The target is an endonuclease/exonuclease/phosphatase family metal-dependent hydrolase from Actinomycetota.

Target sequence: MSWNLWWRFGDWQARRRAILAVLAAAQPDLCGLQEVWADRDANLAEWLAGELGMHWAWGPAGEQQGWHDRIGDPSVDFGVAILSRWPIREPHVAELPDDASRPALSALIDAPHATVPFVTTHLSSMPWHSGRRIRQLTWLAEHAATRSVDAHPPVVTGDFNAMPDSDEIRRFQGVLTEPAYPGLSFIDAWRFADPADPGFTWDRRNPAVAVGPVPSARIDYVHIGLRWHGPGQVRSVRLAGTEPVDGVWPSDHAAVVADLSEA

Starting nanobody (VHH), numbered sequentially along the chain: QVQLQESGGGLVQPGGSLRLSCTASESILSFIGVGWYRQISGKERELVARIYIESGATDYSDSVKGRFTITRDNTKNTVYLQMNSLKRGDTAVYYCNAVARKGDGFENIWGQGTQVTVSS

This is the structural model for those sequences.
């Protein structure tokens, strides 16, 4: 699963209960979470992991000042996180190229069927950052490859802040155009959905999205490194968090949920 | 078969500097990344620094950030680790690592290691 949790924006106290309800219903084995908050007393990912009986890892942004300024509160940090049903080994936090305010978190997940290399990230968000996102995705392909093991392809999740037809996404996937790294391709799990379903993770049906000028878009992904055989093949894909929970929208993003083969 | 040869290890006082070298038997441009791991006695091997070949990005562990610098010389097939402001906690065997493509997967290539000892 990949899900941007919308940090401390909106009614975040009510939203965290809605987030928990969606996660409890979806019952994911692995989650890449973006826009996770932490303060002096609590971390949202730690709290979610505790409520769900899961392991967790924290990936704070290297540079926090811009985030602190956006909400006027230097006590609230920004980051990404992993939740896992299975033990998390070798967690590593990196800063994205050209944006120290944006982290990637990678780890090795000790699943019963294989060690799963798992990455979650949150790319630079401005429309004019396409060239920056190309550089970030070139690094992300290399980083995922250096974390890879023979037993399972890497799973790379996140808010990529880019649409499927963008240069950065096409280059990262390496299917429709020259790959970002020669000989590396990544499978977009949503390509296994109904072709008529655009898979909007940023959807104007959500009031938090509808107030702005930006059209509905698919900008959140579950990517899997291309392997011709073995585990990690996409069985199904869907969205979660697309409806309010007791009148509360859990986030301004929907979650992407992919089911991967174990053999 | 690709080989990695480390050099530049030794004994140094706290606050001192060393430069490690890792020379590959083939072009480093054929790798995804080249870097350094260390094994502190009684602990597991840990990442110290890596340079990614296509992006040119660098990655450091938190314990060495700001003190260590990874660089490369493509003409010499060599990656360097400049270690400044060395601490006793930096005492370890340092291993060069390269990641290469193998079929539809990847392989790790390791050097034999070089000892760094920081002591007064």
């Amino acid at each position: 699963m990949s899900w941007n949790l919308w940090w401390r924006f909106g009614d975040w106290q009510a939203r965290r209960r809605a987030i928990l309800a969606v996660l409890a219903a979806a019952q994911p084995d692995l989650c890449g979470l973006q826009e996770v908050w932490a303060d002096r007393d609590a971390n949202l990912a730690e709290w979610l992991a505790g409520e769900l009986g899961m392991h967790w890892a924290w990936g704070p942004a290297g540079e926090q000042q811009g985030w602190h300024d956006r909400i006027g509160d230097p006590s609230v940090d920004f980051g990404v996180a992993i939740l896992s049903r299975w033990p998390i080994r070798e967690p590593h936090v990196a800063e994205l190229p050209d944006d120290a305010s944006r982290p990637a978190l990678s780890a090795l997940i000790d699943a019963p069927h294989a060690t799963v290399p798992f990455v979650t990230t949150h790319l630079s968000s401005m429309p004019w950052h396409s060239g920056r996102r190309i550089r970030q995705l070139t690094w992300l392909a290399e980083h995922a490859a250096t974390r890879s093991v023979d037993a399972h392809p890497p799973v790379v999740t996140g808010d990529f802040n880019a649409m499927p037809d963008s240069d950065e996404i096409r280059r990262f996937q390496g299917v429709l155009t020259e790959p970002a790294y020669p000989g590396l391709s990544f499978i977009d799990a949503w390509r296994f959905a109904d072709p008529a379903d655009p898979g909007f993770t940023w959807d104007r049906r959500n009031p938090a999205v509808a107030v702005g000028p930006v059209p509905s878009a698919r900008i959140d992904y579950v990517h899997i490194g291309l392997r011709w055989h073995g585990p990690g093949q996409v069985r199904s894909v869907r969205l979660a968090g697309t409806e309010p929970v007791d009148g509360v929208w859990p986030s301004d993003h929907a979650a992407v949920v992919a089911d991967l083969s174990e053999a | 078969q690709v080989q990695l040869q480390e050099s530049g290890g030794g004994l140094v006082q706290p606050g001192g500097s060393l430069r490690l070298s890792c020379t590959a038997s083939e072009s480093i441009l054929s790798f995804i990344g080249v870097g350094w791991y260390r094994q502190i006695s009684g602990k597991e091997r840990e990442l110290v620094a890596r340079i990614y070949i296509e992006s040119g990005a660098t990655d450091y562990s938190d314990s060495v950030k700001g003190r260590f610098t990874i660089t490369r010389d493509n003409t010499k097939n060599t990656v360097y680790l400049q270690m400044n402001s060395l601490k006793r906690g930096d005492t370890a065997v340092y291993y060069c690592n390269a990641v290469a493509r193998k079929g539809d997967g990847f392989e790790n290539i390791w050097g034999q290691g070089t000892q760094v000892t920081v002591s007064s």

All structures and binding effects here are computed predictions, not experimental measurements.

The first candidate combines Y52F in the nanobody's CDR2 loop with R101E and D104N in CDR3, and computed binding drops sharply. In the starting design, the binder's Y52 hydrogen bonds to target H143, while its R101 and D104 bond to the target backbone at G183 and W228, respectively. The mutations remove a hydroxyl, reverse one charge and neutralize another. No reliable bound structure emerges, and this candidate alone cannot tell us which change matters.

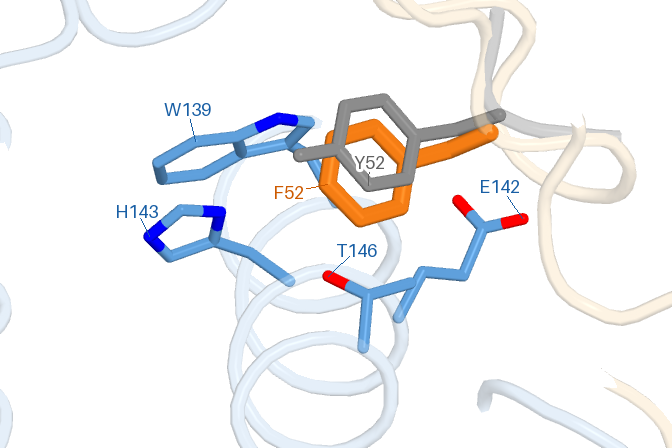
Y52F overlaid on the earlier design's pose, with the old side chain in gray, the new one in orange, and target W139, E142, H143 and T146 in blue. Only one of the repeated predictions is pictured each time, with dashes for its possible hydrogen bonds; the text follows the consensus of the predictions, so the two can differ.

Y52F on its own also makes a far poorer predicted binder than the starting design. The tyrosine lies against W139, E142, H143 and T146 on a target helix. Phenylalanine keeps the aromatic ring but cannot make the hydrogen bond to H143, and the nanobody no longer finds a convincing position. Since only the hydroxyl is missing, that polar link appears to be a key anchor.

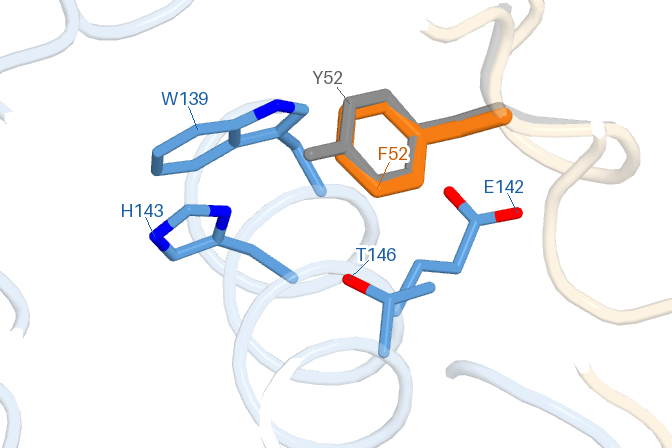
Y52F beside target W139, E142, H143 and T146.

Combining Y52P, I53Y and R101H is predicted to destabilize the complex severely. Proline removes the tyrosine's ring and hydroxyl and constrains the loop right beside I53, whose backbone bonds to target E142. Histidine has less reach than the arginine that meets target G183. The new contacts are uncertain, but losing the binder's Y52 could be explanation enough.

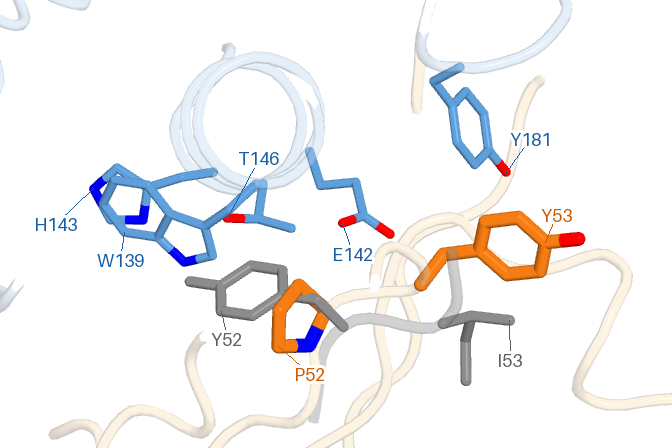
Y52P and I53Y overlaid on the earlier pose, with target W139, E142, H143, T146 and Y181.

With E54G in CDR2, computed binding is about unchanged. The glutamate side chain rests against target T138 and Y181, and glycine gives up that packing while keeping the backbone hydrogen bond to target E142. Nearby, the binder's I53 loses its bond to E142 and its S55 loses contact with T138. The glutamate seems to offer little net benefit, but removing it gains nothing, so the starting design remains the running best.

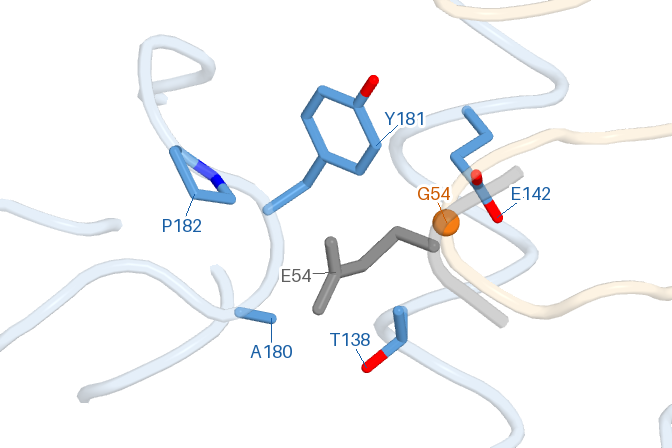
E54G with target T138, E142, A180, Y181 and P182.

Y52W and E54Y put two larger aromatic residues into CDR2, and the predicted effect is strongly negative. The nanobody cannot be placed reliably on the target. Tryptophan can donate a hydrogen bond, but from a different position and on a bulkier ring, so it probably cannot reproduce the fit of Y52 against target H143. The effect of E54Y, near target T138 and Y181, cannot be separated out.

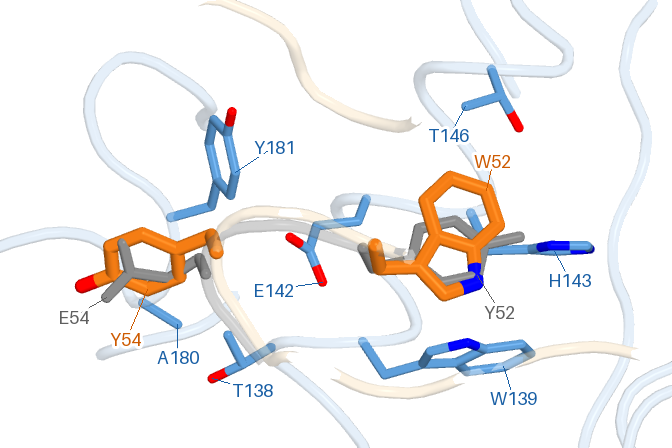
Y52W and E54Y among target T138, W139, E142, H143, T146, A180 and Y181.

A candidate carrying I32N in CDR1 and D59T in CDR2 underperforms badly in silico. The binder's I32 normally tucks against target E142, A145 and Y181, and its D59 hydrogen bonds to H92 on a target strand. Asparagine makes a hydrophobic contact polar, while threonine shortens and neutralizes the acid. Either could contribute, and there is no dependable structure to settle it.

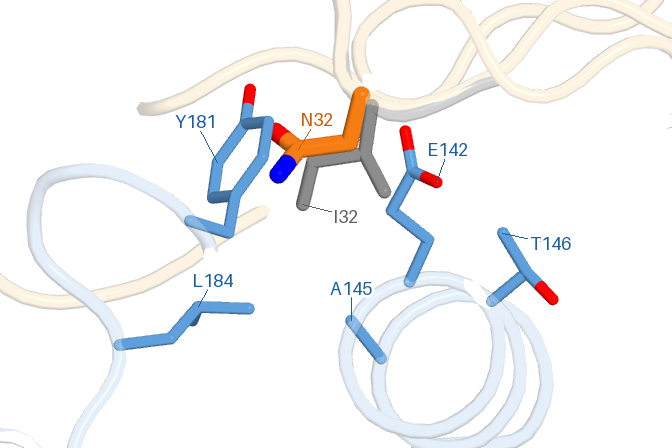
I32N overlaid on the earlier pose, near target E142, A145, T146, Y181 and L184.

Next, G56E in CDR2 is paired with G105R in CDR3, and computed binding goes up. Position 56 has no lasting contact with the target before or after. The glycine at 105 only grazes target R227, whereas the arginine packs against it. That brings two positive charges close together, so the contacts only partly explain the gain. The added packing may outweigh the repulsion, or replacing two glycines may steady the loops. Both mutations enter the running best.

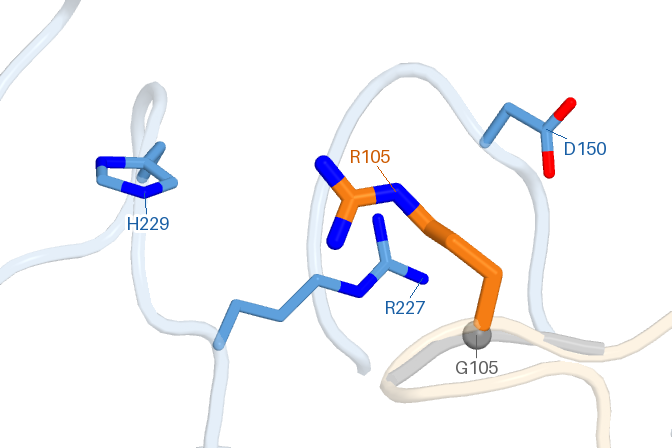
G105R with target D150, R227 and H229.

F31L, in CDR1, outperforms the new running best in silico. Both phenylalanine and leucine hydrogen bond to target Y181 through their backbone, and elsewhere the binder's R50 loses a hydrogen bond to target T146. These contacts do not account for the improvement, though a smaller hydrophobic side chain might suit the loop's own packing. F31L is carried forward.

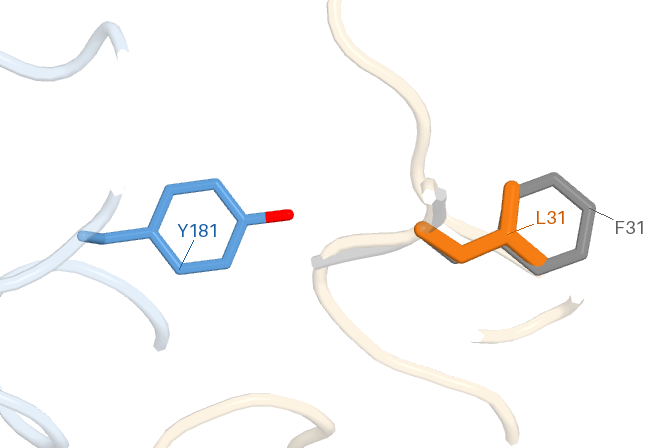
F31L next to target Y181.

Adding G33S in CDR1 and E54K in CDR2 is predicted to stabilize the complex. Where glycine had no consistent contact, serine hydrogen bonds to target T146. Lysine keeps the backbone bond to target E142 and the packing on T138 and Y181, and extends to A180 and P182 in a target loop. A positive charge may also be more comfortable than a negative one near E142. The binder's R101 loses its bond to target G183, apparently an affordable cost. Either mutation could be driving the gain, and both join the running best.

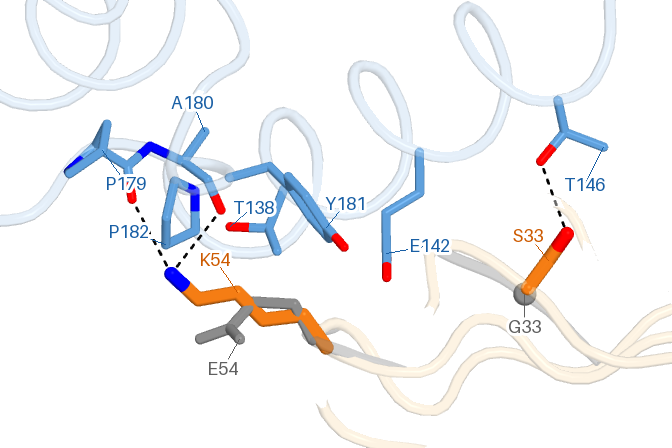
E54K and G33S with target T138, E142, T146 and the loop from P179 to P182.

I32N now returns alone, and computed binding goes down. Asparagine forms hydrogen bonds to target Y181 and the backbone of E142, but loses isoleucine's contact with A145. The surrounding interface shifts too: among other changes, the binder's L31 loses its backbone bond to Y181, while its R101 gains a bond to target P182. The likely lesson is that new hydrogen bonds need not repay the cost of taking a polar group out of water and giving up hydrophobic packing. Isoleucine stays.

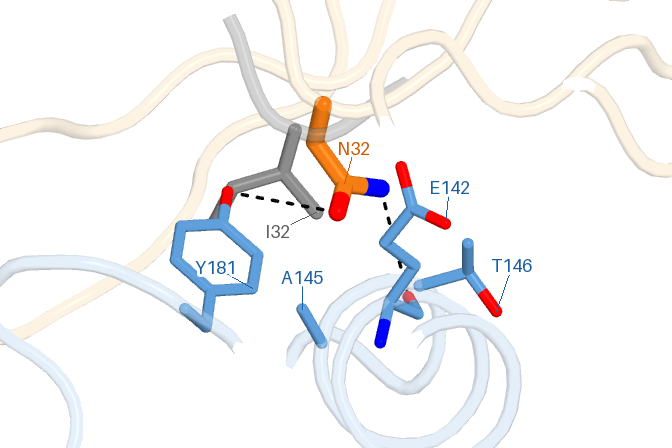
I32N beside target E142, A145, T146 and Y181.

The predicted effect of S55K with D104Q is strongly negative. In the running best, the small S55 of CDR2 fits against target T138 and W139 and bonds to E142 through both backbone and hydroxyl. In CDR3, D104 packs against and hydrogen bonds to target R227 and W228. Both replacements are longer and may overshoot these close polar contacts, although no trustworthy complex is available to show it.

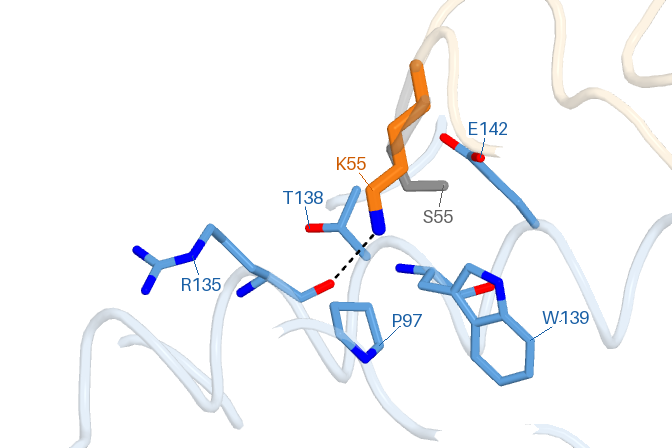
S55K with target P97, R135, T138, W139 and E142.

S33W together with R101Y gives a much poorer predicted binder, with no clear placement on the target. Tryptophan removes the serine hydroxyl that bonds to target T146 and adds a large ring where only glycine and serine have sat, so crowding is plausible. Tyrosine also puts a rigid ring in place of the flexible arginine touching target G183, and may share the blame.

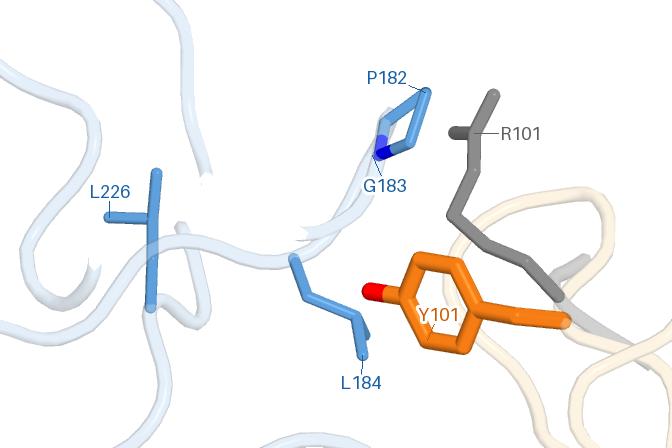
R101Y near target P182, G183, L184 and L226.

With L31V, Y52I and I53Y, computed binding falls steeply and the bound arrangement becomes uncertain. Binder positions 31 and 53 use their backbones to bond to target Y181 and E142, so new side chains there might act through loop shape. The clearer suspect is Y52I, which remains hydrophobic but offers neither a flat ring for target W139 nor a hydroxyl for H143.

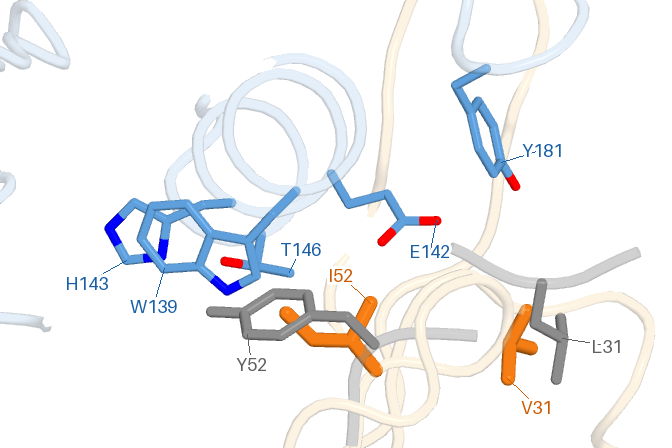
Y52I and L31V with target W139, E142, H143, T146 and Y181.

Another candidate brings together I53V, S55R and D104N, and it underperforms by a wide margin in silico. Valine trims a residue whose backbone bonds to target E142, arginine replaces the compact serine that also bonds there, and asparagine removes a negative charge near target R227. The new contacts cannot be read with confidence. As with S55K, a positive residue near E142 is no guarantee of a gain, but both candidates also alter the binder's D104, so the cause stays ambiguous.

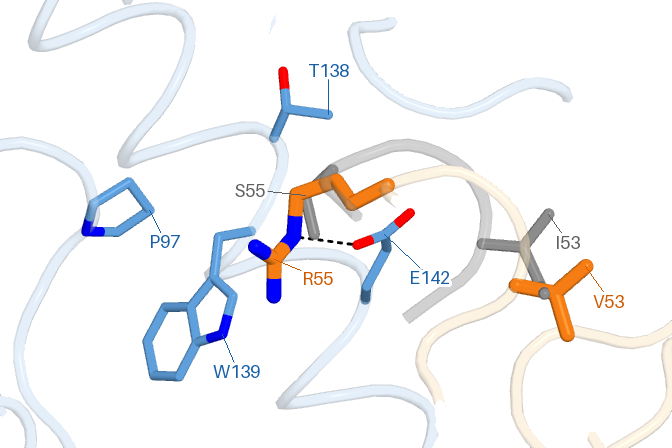
S55R and I53V beside target P97, T138, W139 and E142.

I32F, Y52S and V99G, one mutation in each CDR, are predicted to destabilize the complex greatly. All three original residues lean on the same target helix, with V99 touching T146. Phenylalanine may crowd the space by target A145 and Y181, serine is probably too short to carry its hydroxyl to H143, and glycine leaves no side chain to pack. No credible binding geometry remains to distinguish these effects.

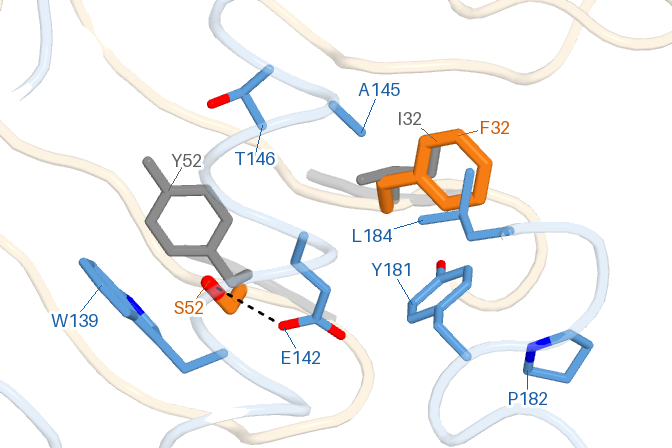
I32F and Y52S among target W139, E142, A145, T146, Y181, P182 and L184.

Pairing I32K with the CDR2 mutation A57M sends computed binding far down. Lysine brings a charge into the spot that isoleucine fills between target E142, A145 and Y181, and methionine needs more room than the alanine resting on target W139. The complex is too uncertain to inspect, but the outcome agrees with the hydrophobic preference suggested by I32N.

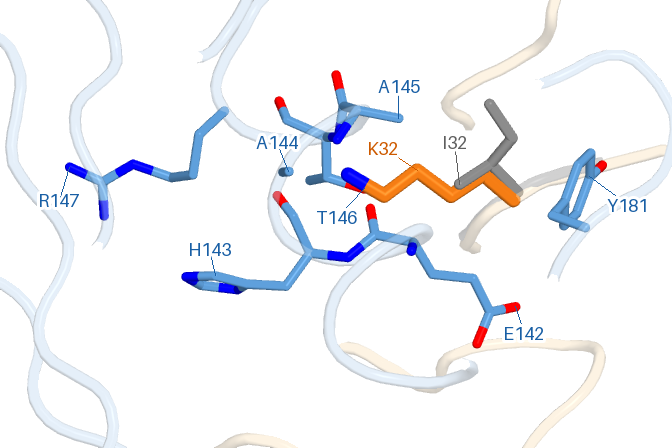
I32K overlaid on the earlier pose, with target residues E142 through R147 and Y181.

D59G in CDR2, with G103F and N108Q in CDR3, yields a better predicted binder. Both CDR3 positions previously lacked stable contacts. Now phenylalanine packs against target W228, an aromatic partner, and the longer glutamine reaches the backbone of target T146 with a hydrogen bond. Glycine at 59 gives up the bond to target H92, and the binder's Y52 and K54 lose packing on target T146 and A180, respectively. The CDR3 additions plausibly outweigh these losses, though no single mutation can take the credit. All three are kept.

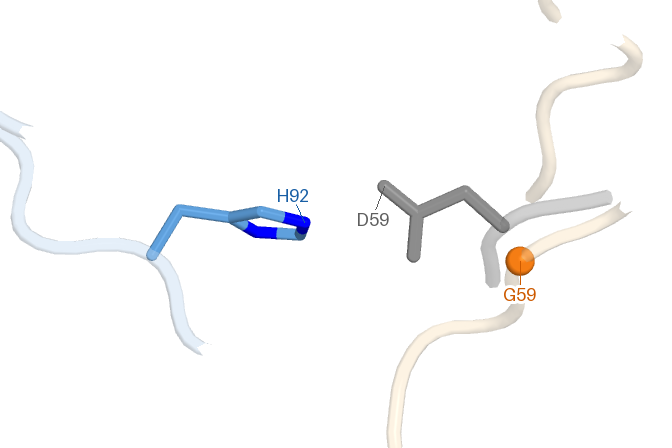
D59G and target H92.

That candidate is the overall best, and a far better predicted binder than the starting nanobody. It carries F31L, G33S, E54K, G56E, D59G, G103F, G105R and N108Q, and its interface is modelled with confidence.

Final sequence: QVQLQESGGGLVQPGGSLRLSCTASESILSLISVGWYRQISGKERELVARIYIKSEATGYSDSVKGRFTITRDNTKNTVYLQMNSLKRGDTAVYYCNAVARKFDRFEQIWGQGTQVTVSS

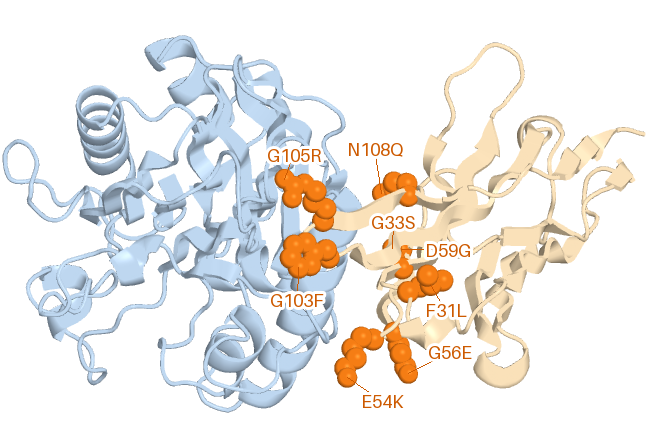
The whole final complex, with the target in pale blue, the binder in pale orange, and side chains that differ from the start as orange spheres.

The predictions favor a binder that grips the target helix from T138 to T146. The clearest requirement is tyrosine at binder position 52, with its ring against target W139 and its hydroxyl bonded to H143. The binder's backbone at 53 to 55 and its S55 hydroxyl hold target E142. At position 32, hydrophobic isoleucine is preferred against target A145 and Y181. Small residues appear to suit binder positions 33, 55 and 57, although that evidence comes from combined mutations.

Around this core there is more freedom. The predictions favor leucine over phenylalanine at binder position 31, accept glycine or lysine at 54, and can do without the bond from D59 to target H92. In CDR3, the best design keeps D104 against target R227 and W228, R101 against G183 and L184, and F106 against A145, S148 and L184. It adds an aromatic ring at 103, arginine at 105 and a hydrogen-bonding glutamine at 108. The changes to avoid are replacing Y52, even with phenylalanine, and making position 32 polar. Adding bulk at the small positions facing the helix and altering D104 also look risky.